# Replacements in an antibody Fv against a Subtercola barrel protein

The target was the stress-response A/B barrel domain-containing protein from Subtercola.

Target sequence: MIRHVVTFTLADPSPEKRAEQALFVASQLRSLVGVVHEIIALDVVTDVNATPGNAHVALISDYEDQAALDRYQVHPDHVRVSSSIKPFFAARAAIDFEV

Starting Fv, numbered sequentially along each chain: VH: EVQLQQSGPELVQPGASVKISCKTSGYTVIDPEIHWVKQSHGKSLEWIGGIDTEDGDTSYKQSFKDKATLTVDKSSSTAYMELNSLTSEDSAVYYCATFMFIYWGQGTLVTVSA VL: DILLTQSPAILSVSPGERVSFSCRASQSVKVRLHWFQQRINGSPRLLIEYAQFRISGIPSRFSGSGSGTDFTLTINSVESEDIADYYCQQSYSEPYTFGSGTKLEIK

The predicted pose of the binder on its target:
């Protein structure tokens, strides 16, 4: 099983605007559950401490194998969601590992 | 802070039309849908329809297609719902909502007097 | 149209009790089921989206579960501020529909 973890740093300098954007980003990512069947598990979390240098949103998701993760990434609904949230990011980092 | 400010209450006669406004402020411009919801006295919520604020594309519940017209003015960040040919059955509180129903307006009471 | 049936119509509980709200859909909505709170004279407030995800700022005593046709909202320990009507709503198929609501009362 592959765990896919992605962190997002939001570009807006305003903490209030970032908090609202984080709500949108989380909702868009959550909308994939039950639609993209390759997703075994998905959680979306937001940073609670506002520590300088922390990312603002994290996606934590599981897939059967690498092939399932690859199908997820090209899935039309994932492409649509990715496009809708991408304008808010200053940075995105990902790590994939076996669990 | 995101706010949806709706126009004030309306007291109207049967057969008239009313246009309700929903002005959004305080959120980052994204391509959000604005949804409209009816709540009749003592009843649950009823989805009327939605409008895409970027291209003006609309969707309606079938029962509202001849009753409601949704529009948006991007320059003022204001969405509108016009209700035509009002009857007593149209008396309700009407809400606008956005960001997948995370943010709601305060509601607009429409009363159609006999 | 997808009918959402909420039960019971009224829940009357004491502060600190655990309470559960039921929502049943007439056909599968997968996980596209959301829960709202509406206090007297207030606008609806989204509590839970996509069956299980609590909206930021909603107290941890609220939780949601279910998929397909059967869904549950739970308040682990009811507080007086929770006096409200609770609605489920589906976004699986247009027209989006709401349940008839469950009123929460405190004894």
């Amino acid at each position: 099983m592959i765990r896919h973890v992605v962190t997002f740093t939001l570009a807006d300098p305003s903490p209030e605007k970032r908090a609202e954007q984080a709500l949108f980003v989380a909702s868009q990512l959550r909308s994939l559950v039950g639609v993209v069947h390759e997703i075994i598990a998905l959680d979306v979390v937001t940073d609670v401490n506002a520590t300088p240098g922390n990312a603002h949103v994290a996606l934590i998701s599981d897939y059967e194998d690498q092939a399932a993760l690859d199908r997820y990434q090209v899935h039309p609904d994932h492409v649509r969601v990715s496009s809708s949230i991408k304008p808010f990011f200053a940075a995105r980092a990902a790590i994939d590992f076996e669990v | 802070e995101v706010q949806l400010q709706q126009s004030g209450p309306e007291l109207v006669q049967p057969g008239a039309s009313v246009k309700i406004s929903c002005k959004t402020s305080g959120y980052t411009v994204i391509d959000p849908e604005i949804h409209w919801v009816k709540q009749s006295h003592g009843k649950s919520l009823e989805w009327i329809g939605g409008i895409d604020t970027e291209d003006g594309d609309t969707s309606y519940k079938q029962s509202f297609k001849d009753k409601a017209t949704l529009t948006v003015d991007k320059s003022s960040s204001t969405a509108y719902m016009e209700l035509n040919s009002l009857t007593s059955e149209d008396s309700a509180v009407y809400y606008c909502a956005t960001f997948m129903f995370i943010y709601w307006g305060q509601g607009t009471l429409v009363t159609v007097s006999a | 149209d997808i009918l959402l049936t909420q039960s019971p119509a009224i829940l009357s509980v004491s502060p600190g009790e655990r309470v559960s709200f039921s929502c049943r859909a007439s056909q599968s909505v997968k996980v596209r089921l959301h829960w709202f709170q509406q206090r007297i004279n207030g606008s609806p407030r989204l509590l839970i989206e996509y069956a299980q995800f609590r909206i930021s700022g909603i107290p941890s005593r609220f939780s949601g579960s279910g998929s397909g046709t059967d869904f549950t909202l739970t308040i682990n320990s009811v507080e007086s501020e929770d006096i409200a009507d609770y609605y489920c709503q589906q976004s699986y198929s247009e027209p989006y529909t709401f349940g008839s609501g469950t009123k929460l009362e405190i004894k």

All structures and binding effects described here were predicted by computation, not measured.

## Trial 1: heavy-chain Y103 to H, light-chain F53 to Y

Replacing Y with H at heavy-chain position 103 and F with Y at light-chain position 53 came out ahead of the starting design in the prediction, giving a new running best. Heavy-chain H103 hydrogen-bonded to target E20, which tyrosine had only grazed. Light-chain Y53 kept the contacts with target R30 and V33 and added a hydrogen bond to the L42 backbone. Heavy-chain Y27 also engaged target K17 and Q21. The trial did not separate these contributions.

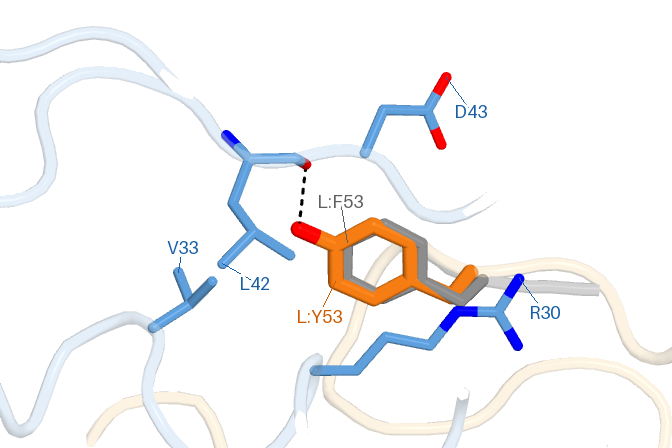
Light-chain F to Y at position 53, with the old side chain gray, the new one orange, and target R30, V33, L42 and D43 blue. Throughout, dashed lines are the polar contacts of just the one model drawn; some don't hold up in repeat predictions, and the text doesn't count them.

## Trial 2: light-chain R32 to H

R to H at light-chain position 32 was predicted to be harmful and was dropped. Arginine had hydrogen-bonded to the backbone of target S31, whereas histidine here only brushed S31 and V35. Losing that bond probably explained the setback.

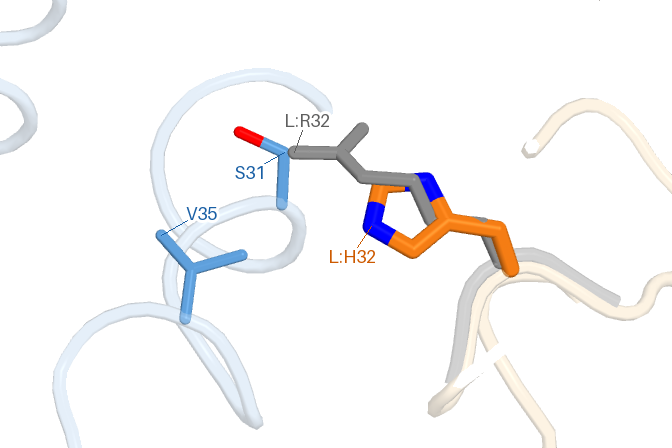
Light-chain R to H at position 32, beside target S31 and V35.

## Trial 3: heavy-chain M100 to K, light-chain E49 to D

M to K at heavy-chain position 100, with E to D at light-chain position 49, came out far behind in the prediction and was discarded. Heavy-chain M100 had touched target F24 and S27. The light-chain framework residue E49 had hydrogen-bonded to target S27 and formed a salt bridge with R30. The variant could not be placed reliably, and neither replacement could be blamed alone.

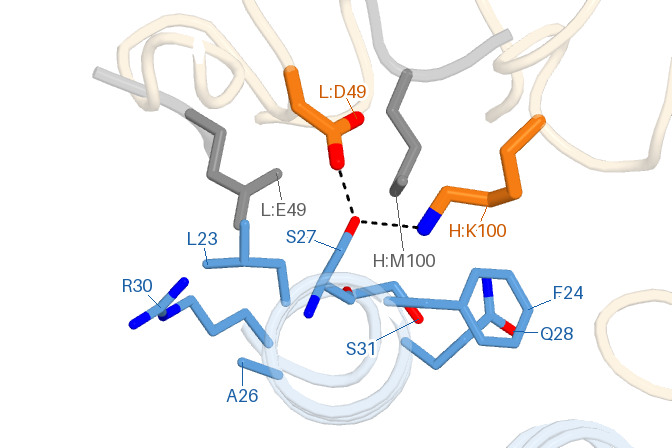
Heavy-chain M to K at position 100 and light-chain E to D at position 49, near target F24, S27 and R30.

## Trial 4: light-chain V31 to A

Predicted to be helpful, V to A at light-chain position 31 joined the running best. Both side chains touched target V33 from CDR-L1, so the contacts did not explain the gain.

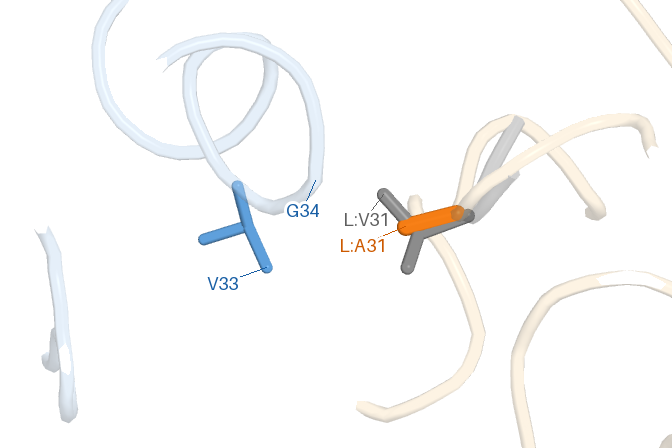
Light-chain V to A at position 31, beside target V33 and G34.

## Trial 5: heavy-chain Y27 to T, light-chain Y53 to I

Y to T at heavy-chain position 27 and Y to I at light-chain position 53 were together predicted to be very harmful, and both tyrosines stayed. The first had hydrogen-bonded to target Q21, the second to the L42 backbone. Shorter, branched side chains may have lacked the rings' reach, but no dependable complex emerged to show it.

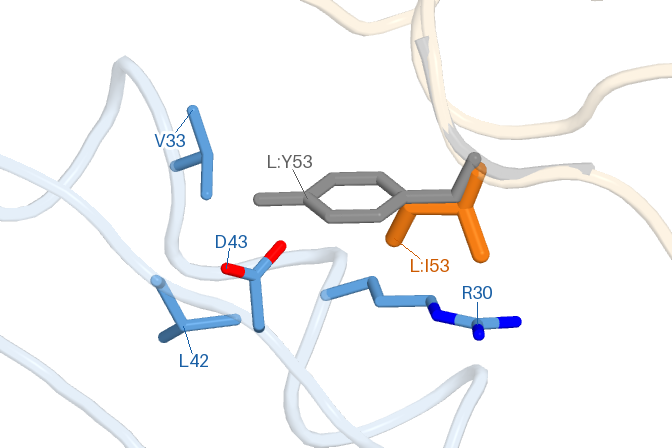
Light-chain Y to I at position 53, overlaid on the earlier pose with target R30, V33 and L42.

## Trial 6: light-chain Y53 to F and E94 to S

In the light chain, Y to F at position 53 with E to S at position 94 was predicted to be harmless but no better, leaving the running best unchanged. Phenylalanine lay against target R30, V33 and L42 without the hydrogen bond, and position 94 made no lasting contact either way. This suggested that the hydroxyl at position 53 was dispensable.

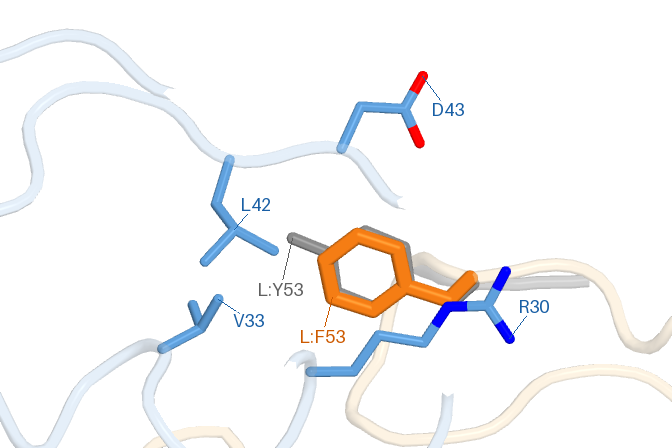
Light-chain Y to F at position 53, beside target R30, V33 and L42.

## Trial 7: heavy-chain F99 to L and M100 to K

Heavy-chain F to L at position 99 and M to K at position 100 came out ahead in the prediction and were carried forward. Both old CDR-H3 residues had touched target F24 in the running best. Leucine kept that contact and added target L23, while lysine lay along F24 and S27 and hydrogen-bonded to Q28. Its long hydrocarbon stem and charged tip plausibly suited this mixed surface.

Heavy-chain I30 gained contacts with target E20, Q21 and F88 as heavy-chain Y27 loosened its hold. Because lysine was accommodated here, suspicion for trial 3 shifted toward light-chain D49, although lysine might have needed the neighboring leucine.

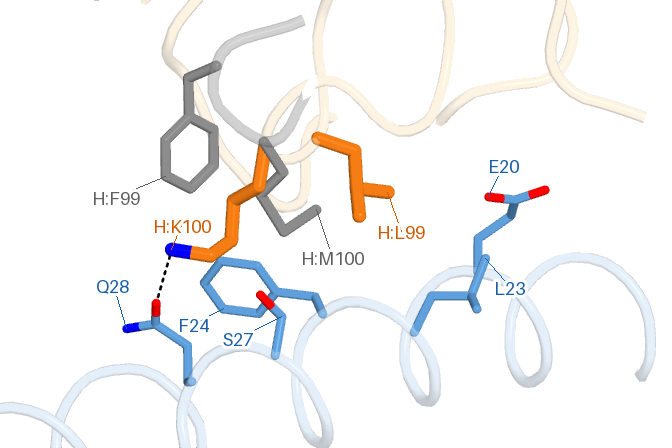
Heavy-chain F to L at position 99 and M to K at position 100, with target L23, F24, S27 and Q28.

## Trial 8: light-chain Y53 to K

Y to K at light-chain position 53 fell far behind in the prediction and was rejected. No trustworthy binding arrangement was found. Removing the ring that had covered target R30, V33 and L42 was a likely cause, perhaps compounded by placing positive charge near R30.

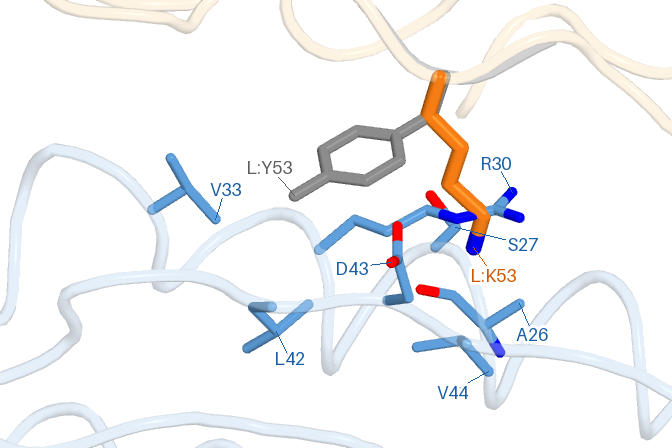
Light-chain Y to K at position 53, overlaid on the earlier pose with target R30, V33 and L42.

## Trial 9: light-chain K30 to L and Y50 to L

The light-chain pair K to L at position 30 and Y to L at position 50 was predicted to be very harmful and was dropped. Its placement was uncertain. Lysine had only skimmed target G34, whereas tyrosine had rested against R30 and S31, making the lost ring the likelier, though unproven, cause.

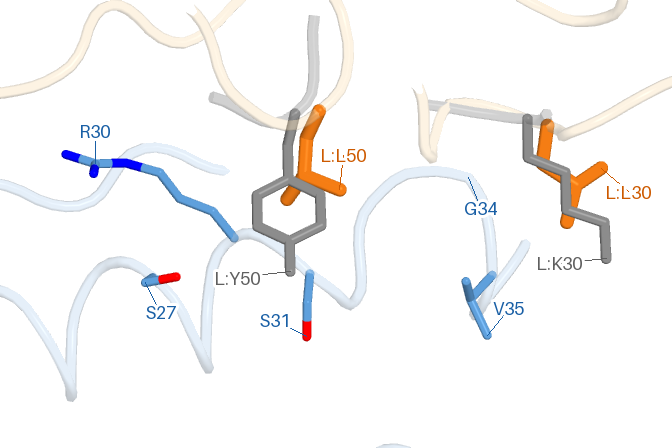
Light-chain K to L at position 30 and Y to L at position 50, near target R30, S31 and G34.

## Trial 10: light-chain R32 to H and R54 to N

Light-chain R to H at position 32 with R to N at position 54 was predicted to be helpful and entered the running best. Unlike in trial 2, histidine preserved the bond to the target S31 backbone and settled against V35. It also replaced an arginine lying near target R80, probably easing repulsion. Position 54 only grazed target R30 before and after, while light-chain Y50 gained contact with S27. Either the second replacement or the intervening changes could have accounted for the reversal.

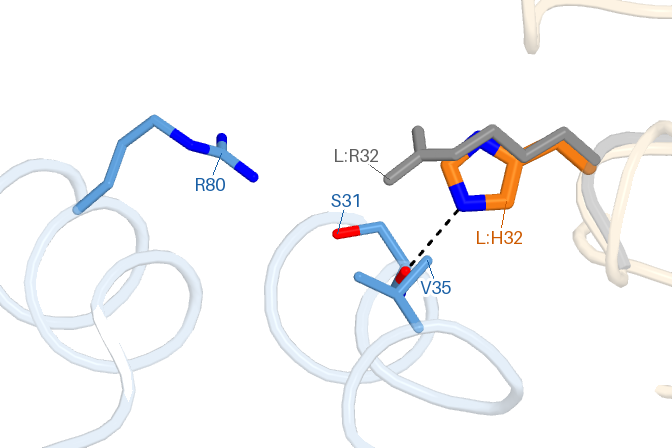
Light-chain R to H at position 32, with target S31, V35 and R80.

## Trial 11: heavy-chain L99 to V, light-chain Y50 to R

The prediction put L to V at heavy-chain position 99 with Y to R at light-chain position 50 far behind, so neither was kept. The complex could not be modelled with confidence. Valine may have fallen short of target L23 and F24, while arginine would have put a like charge where the ring had met target R30.

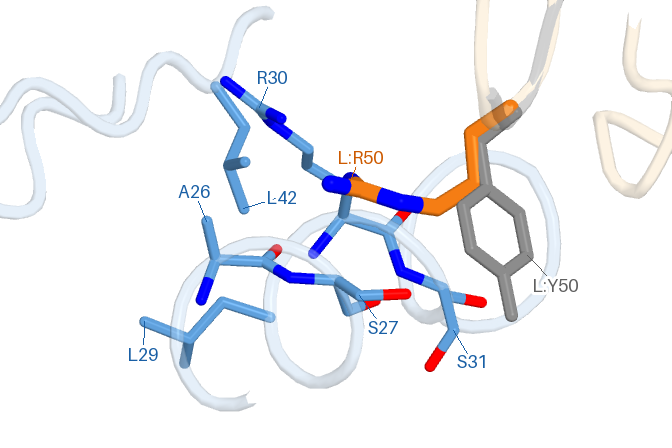
Light-chain Y to R at position 50, overlaid on the earlier pose with target S27, R30 and S31.

## Trial 12: heavy-chain I102 to F, light-chain Q52 to K

Combining I to F at heavy-chain position 102 with Q to K at light-chain position 52 was predicted to be very harmful, and the running best stood. Phenylalanine lost isoleucine's contact with target L23, and lysine lost glutamine's faint touch on V33. Heavy-chain I30 and D31 also lost contacts while Y27 regained some, suggesting a wider shift of the interface.

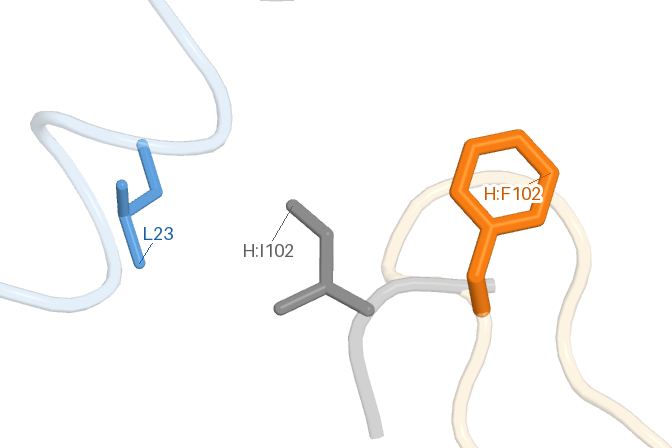
Heavy-chain I to F at position 102, beside target L23.

## Trial 13: heavy-chain H103 to N

H to N at heavy-chain position 103 came out far behind in the prediction and was discarded. The hydrogen bond to target E20 disappeared. In addition, heavy-chain L99 parted from target L23, and heavy-chain K100 from F24 and S27. The ring may therefore have helped position CDR-H3.

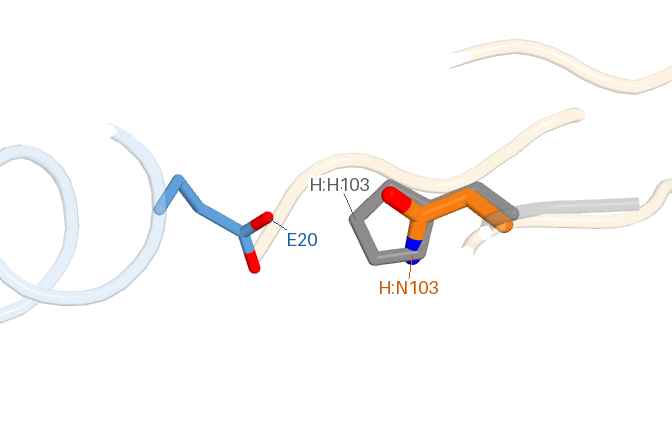
Heavy-chain H to N at position 103, beside target E20.

## Trial 14: heavy-chain H103 to Y

H to Y at heavy-chain position 103 came out about level in the prediction, and histidine stayed. Tyrosine also lacked the hydrogen bond, merely brushing target E20 and L23. Asparagine's deficit thus seemed to reflect the missing ring more than the missing bond.

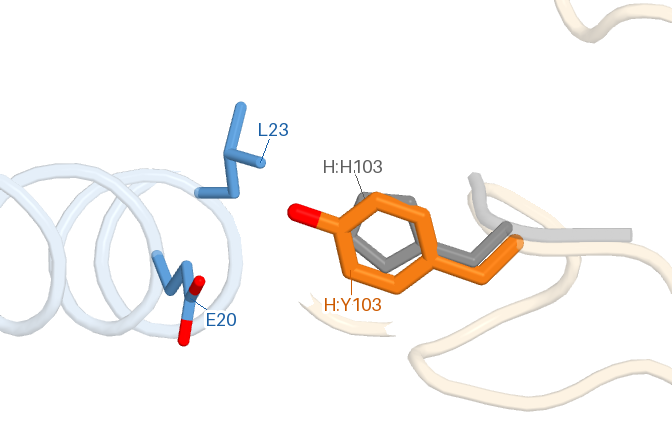
Heavy-chain H to Y at position 103, beside target E20 and L23.

## Trial 15: light-chain E49 to P

Predicted to be very harmful, E to P at light-chain position 49 was rejected. No reliable complex was obtained. Proline could supply neither the salt bridge to target R30 nor a side-chain hydrogen bond to S27, and it may also have distorted the framework.

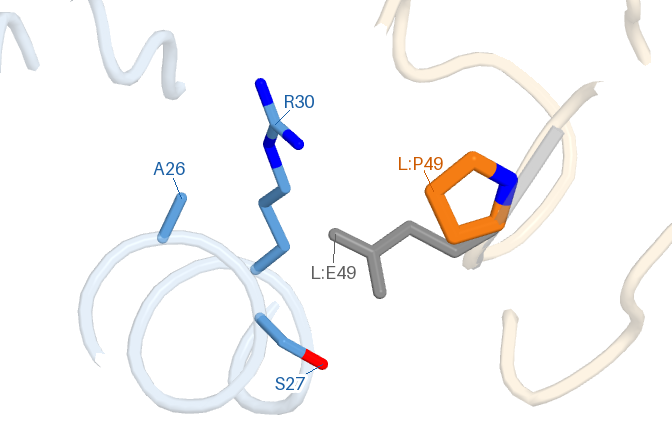
Light-chain E to P at position 49, overlaid on the earlier pose with target A26, S27 and R30.

## Trial 16: heavy-chain D31 to E and L99 to F

Heavy-chain D to E at position 31 with L to F at position 99 landed far behind in the prediction and was dropped. Glutamate lost aspartate's contact with target F24, and phenylalanine touched F24 but no longer L23. Heavy-chain I30 and K100 lost contacts too, although Y27 regained some. Either larger side chain might have disturbed the fit around target F24.

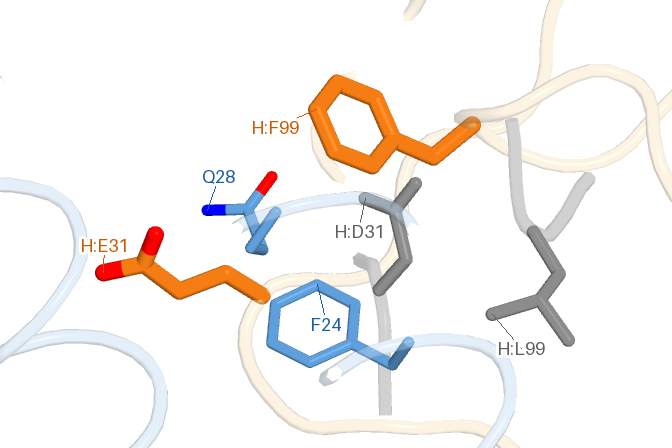
Heavy-chain D to E at position 31 and L to F at position 99, near target F24 and Q28, with the old binder overlaid on the new pose.

## Trial 17: light-chain E49 to D and Y50 to V

Light-chain E to D at position 49 and Y to V at position 50 were jointly predicted to be very harmful and were not kept. Aspartate retained the hydrogen bond to target S27 but lost the R30 salt bridge. Valine touched target R30 but no longer S27 or S31. Both appeared too short, though their effects were not separated.

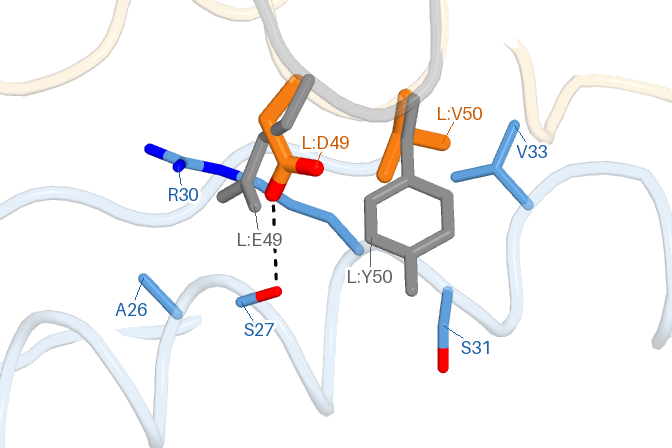
Light-chain E to D at position 49 and Y to V at position 50, with target S27, R30 and S31.

## Trial 18: heavy-chain H103 to F, light-chain Y53 to M

H to F at heavy-chain position 103 with Y to M at light-chain position 53 came out far behind in the prediction, leaving the running best in place. The binding geometry was unresolved. The groups that had hydrogen-bonded to target E20 and L42 were gone, but each bond had seemed dispensable earlier, so the lost light-chain ring was a plausible cause.

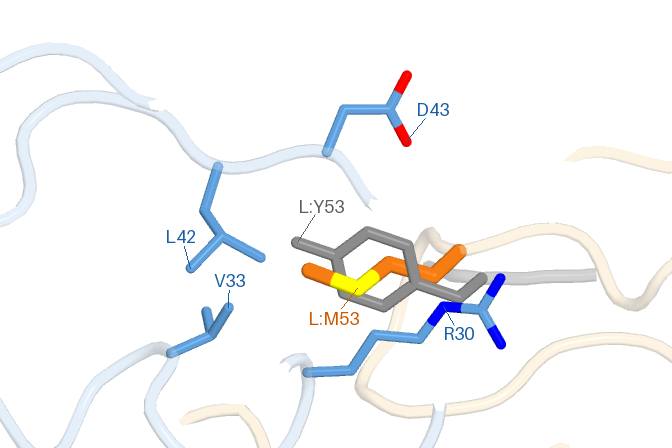
Light-chain Y to M at position 53, beside target R30, V33 and L42.

## The resulting design

The overall best was the design from trial 10, which had a confidently modelled interface and came out far ahead of the start in the prediction. It carried heavy-chain L99, K100 and H103 and light-chain A31, H32, Y53 and N54.

Final Fv: VH: EVQLQQSGPELVQPGASVKISCKTSGYTVIDPEIHWVKQSHGKSLEWIGGIDTEDGDTSYKQSFKDKATLTVDKSSSTAYMELNSLTSEDSAVYYCATLKFIHWGQGTLVTVSA VL: DILLTQSPAILSVSPGERVSFSCRASQSVKAHLHWFQQRINGSPRLLIEYAQYNISGIPSRFSGSGSGTDFTLTINSVESEDIADYYCQQSYSEPYTFGSGTKLEIK

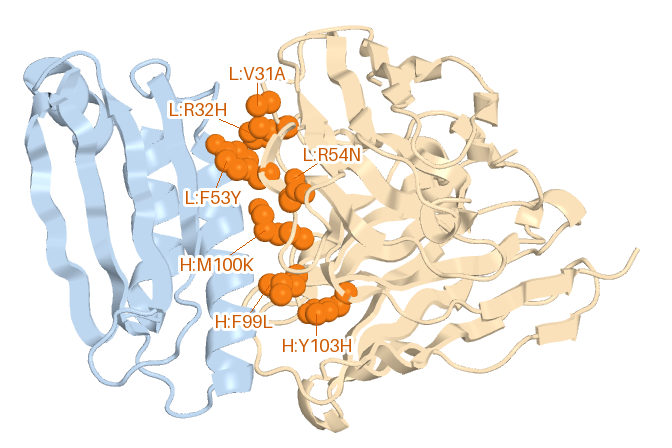
The final complex, with the target pale blue, the binder pale orange, and side chains differing from the start as orange spheres.

## What this target wants from a binder

Around target S27, R30 and S31, the predictions favored a long acidic side chain at light-chain position 49, tyrosine at 50, and tyrosine or phenylalanine at 53. Variants that shortened the acid, introduced proline, or exchanged either ring for an aliphatic or positively charged side chain fell far behind, although position 50 was never changed alone. Near target V33 and V35, light-chain A31 was favored, as was H32 when it accompanied N54 and kept its backbone hydrogen bond.

Around target L23 and F24, heavy-chain I30, D31, L99, K100 and I102 carried the modelled interface. The predictions favored medium-sized aliphatic side chains at 99 and 102, together with a lysine at 100 reaching target Q28, and disfavored paired replacements that added bulk here. At heavy-chain position 103, facing target E20, they favored a histidine or tyrosine ring over the smaller asparagine.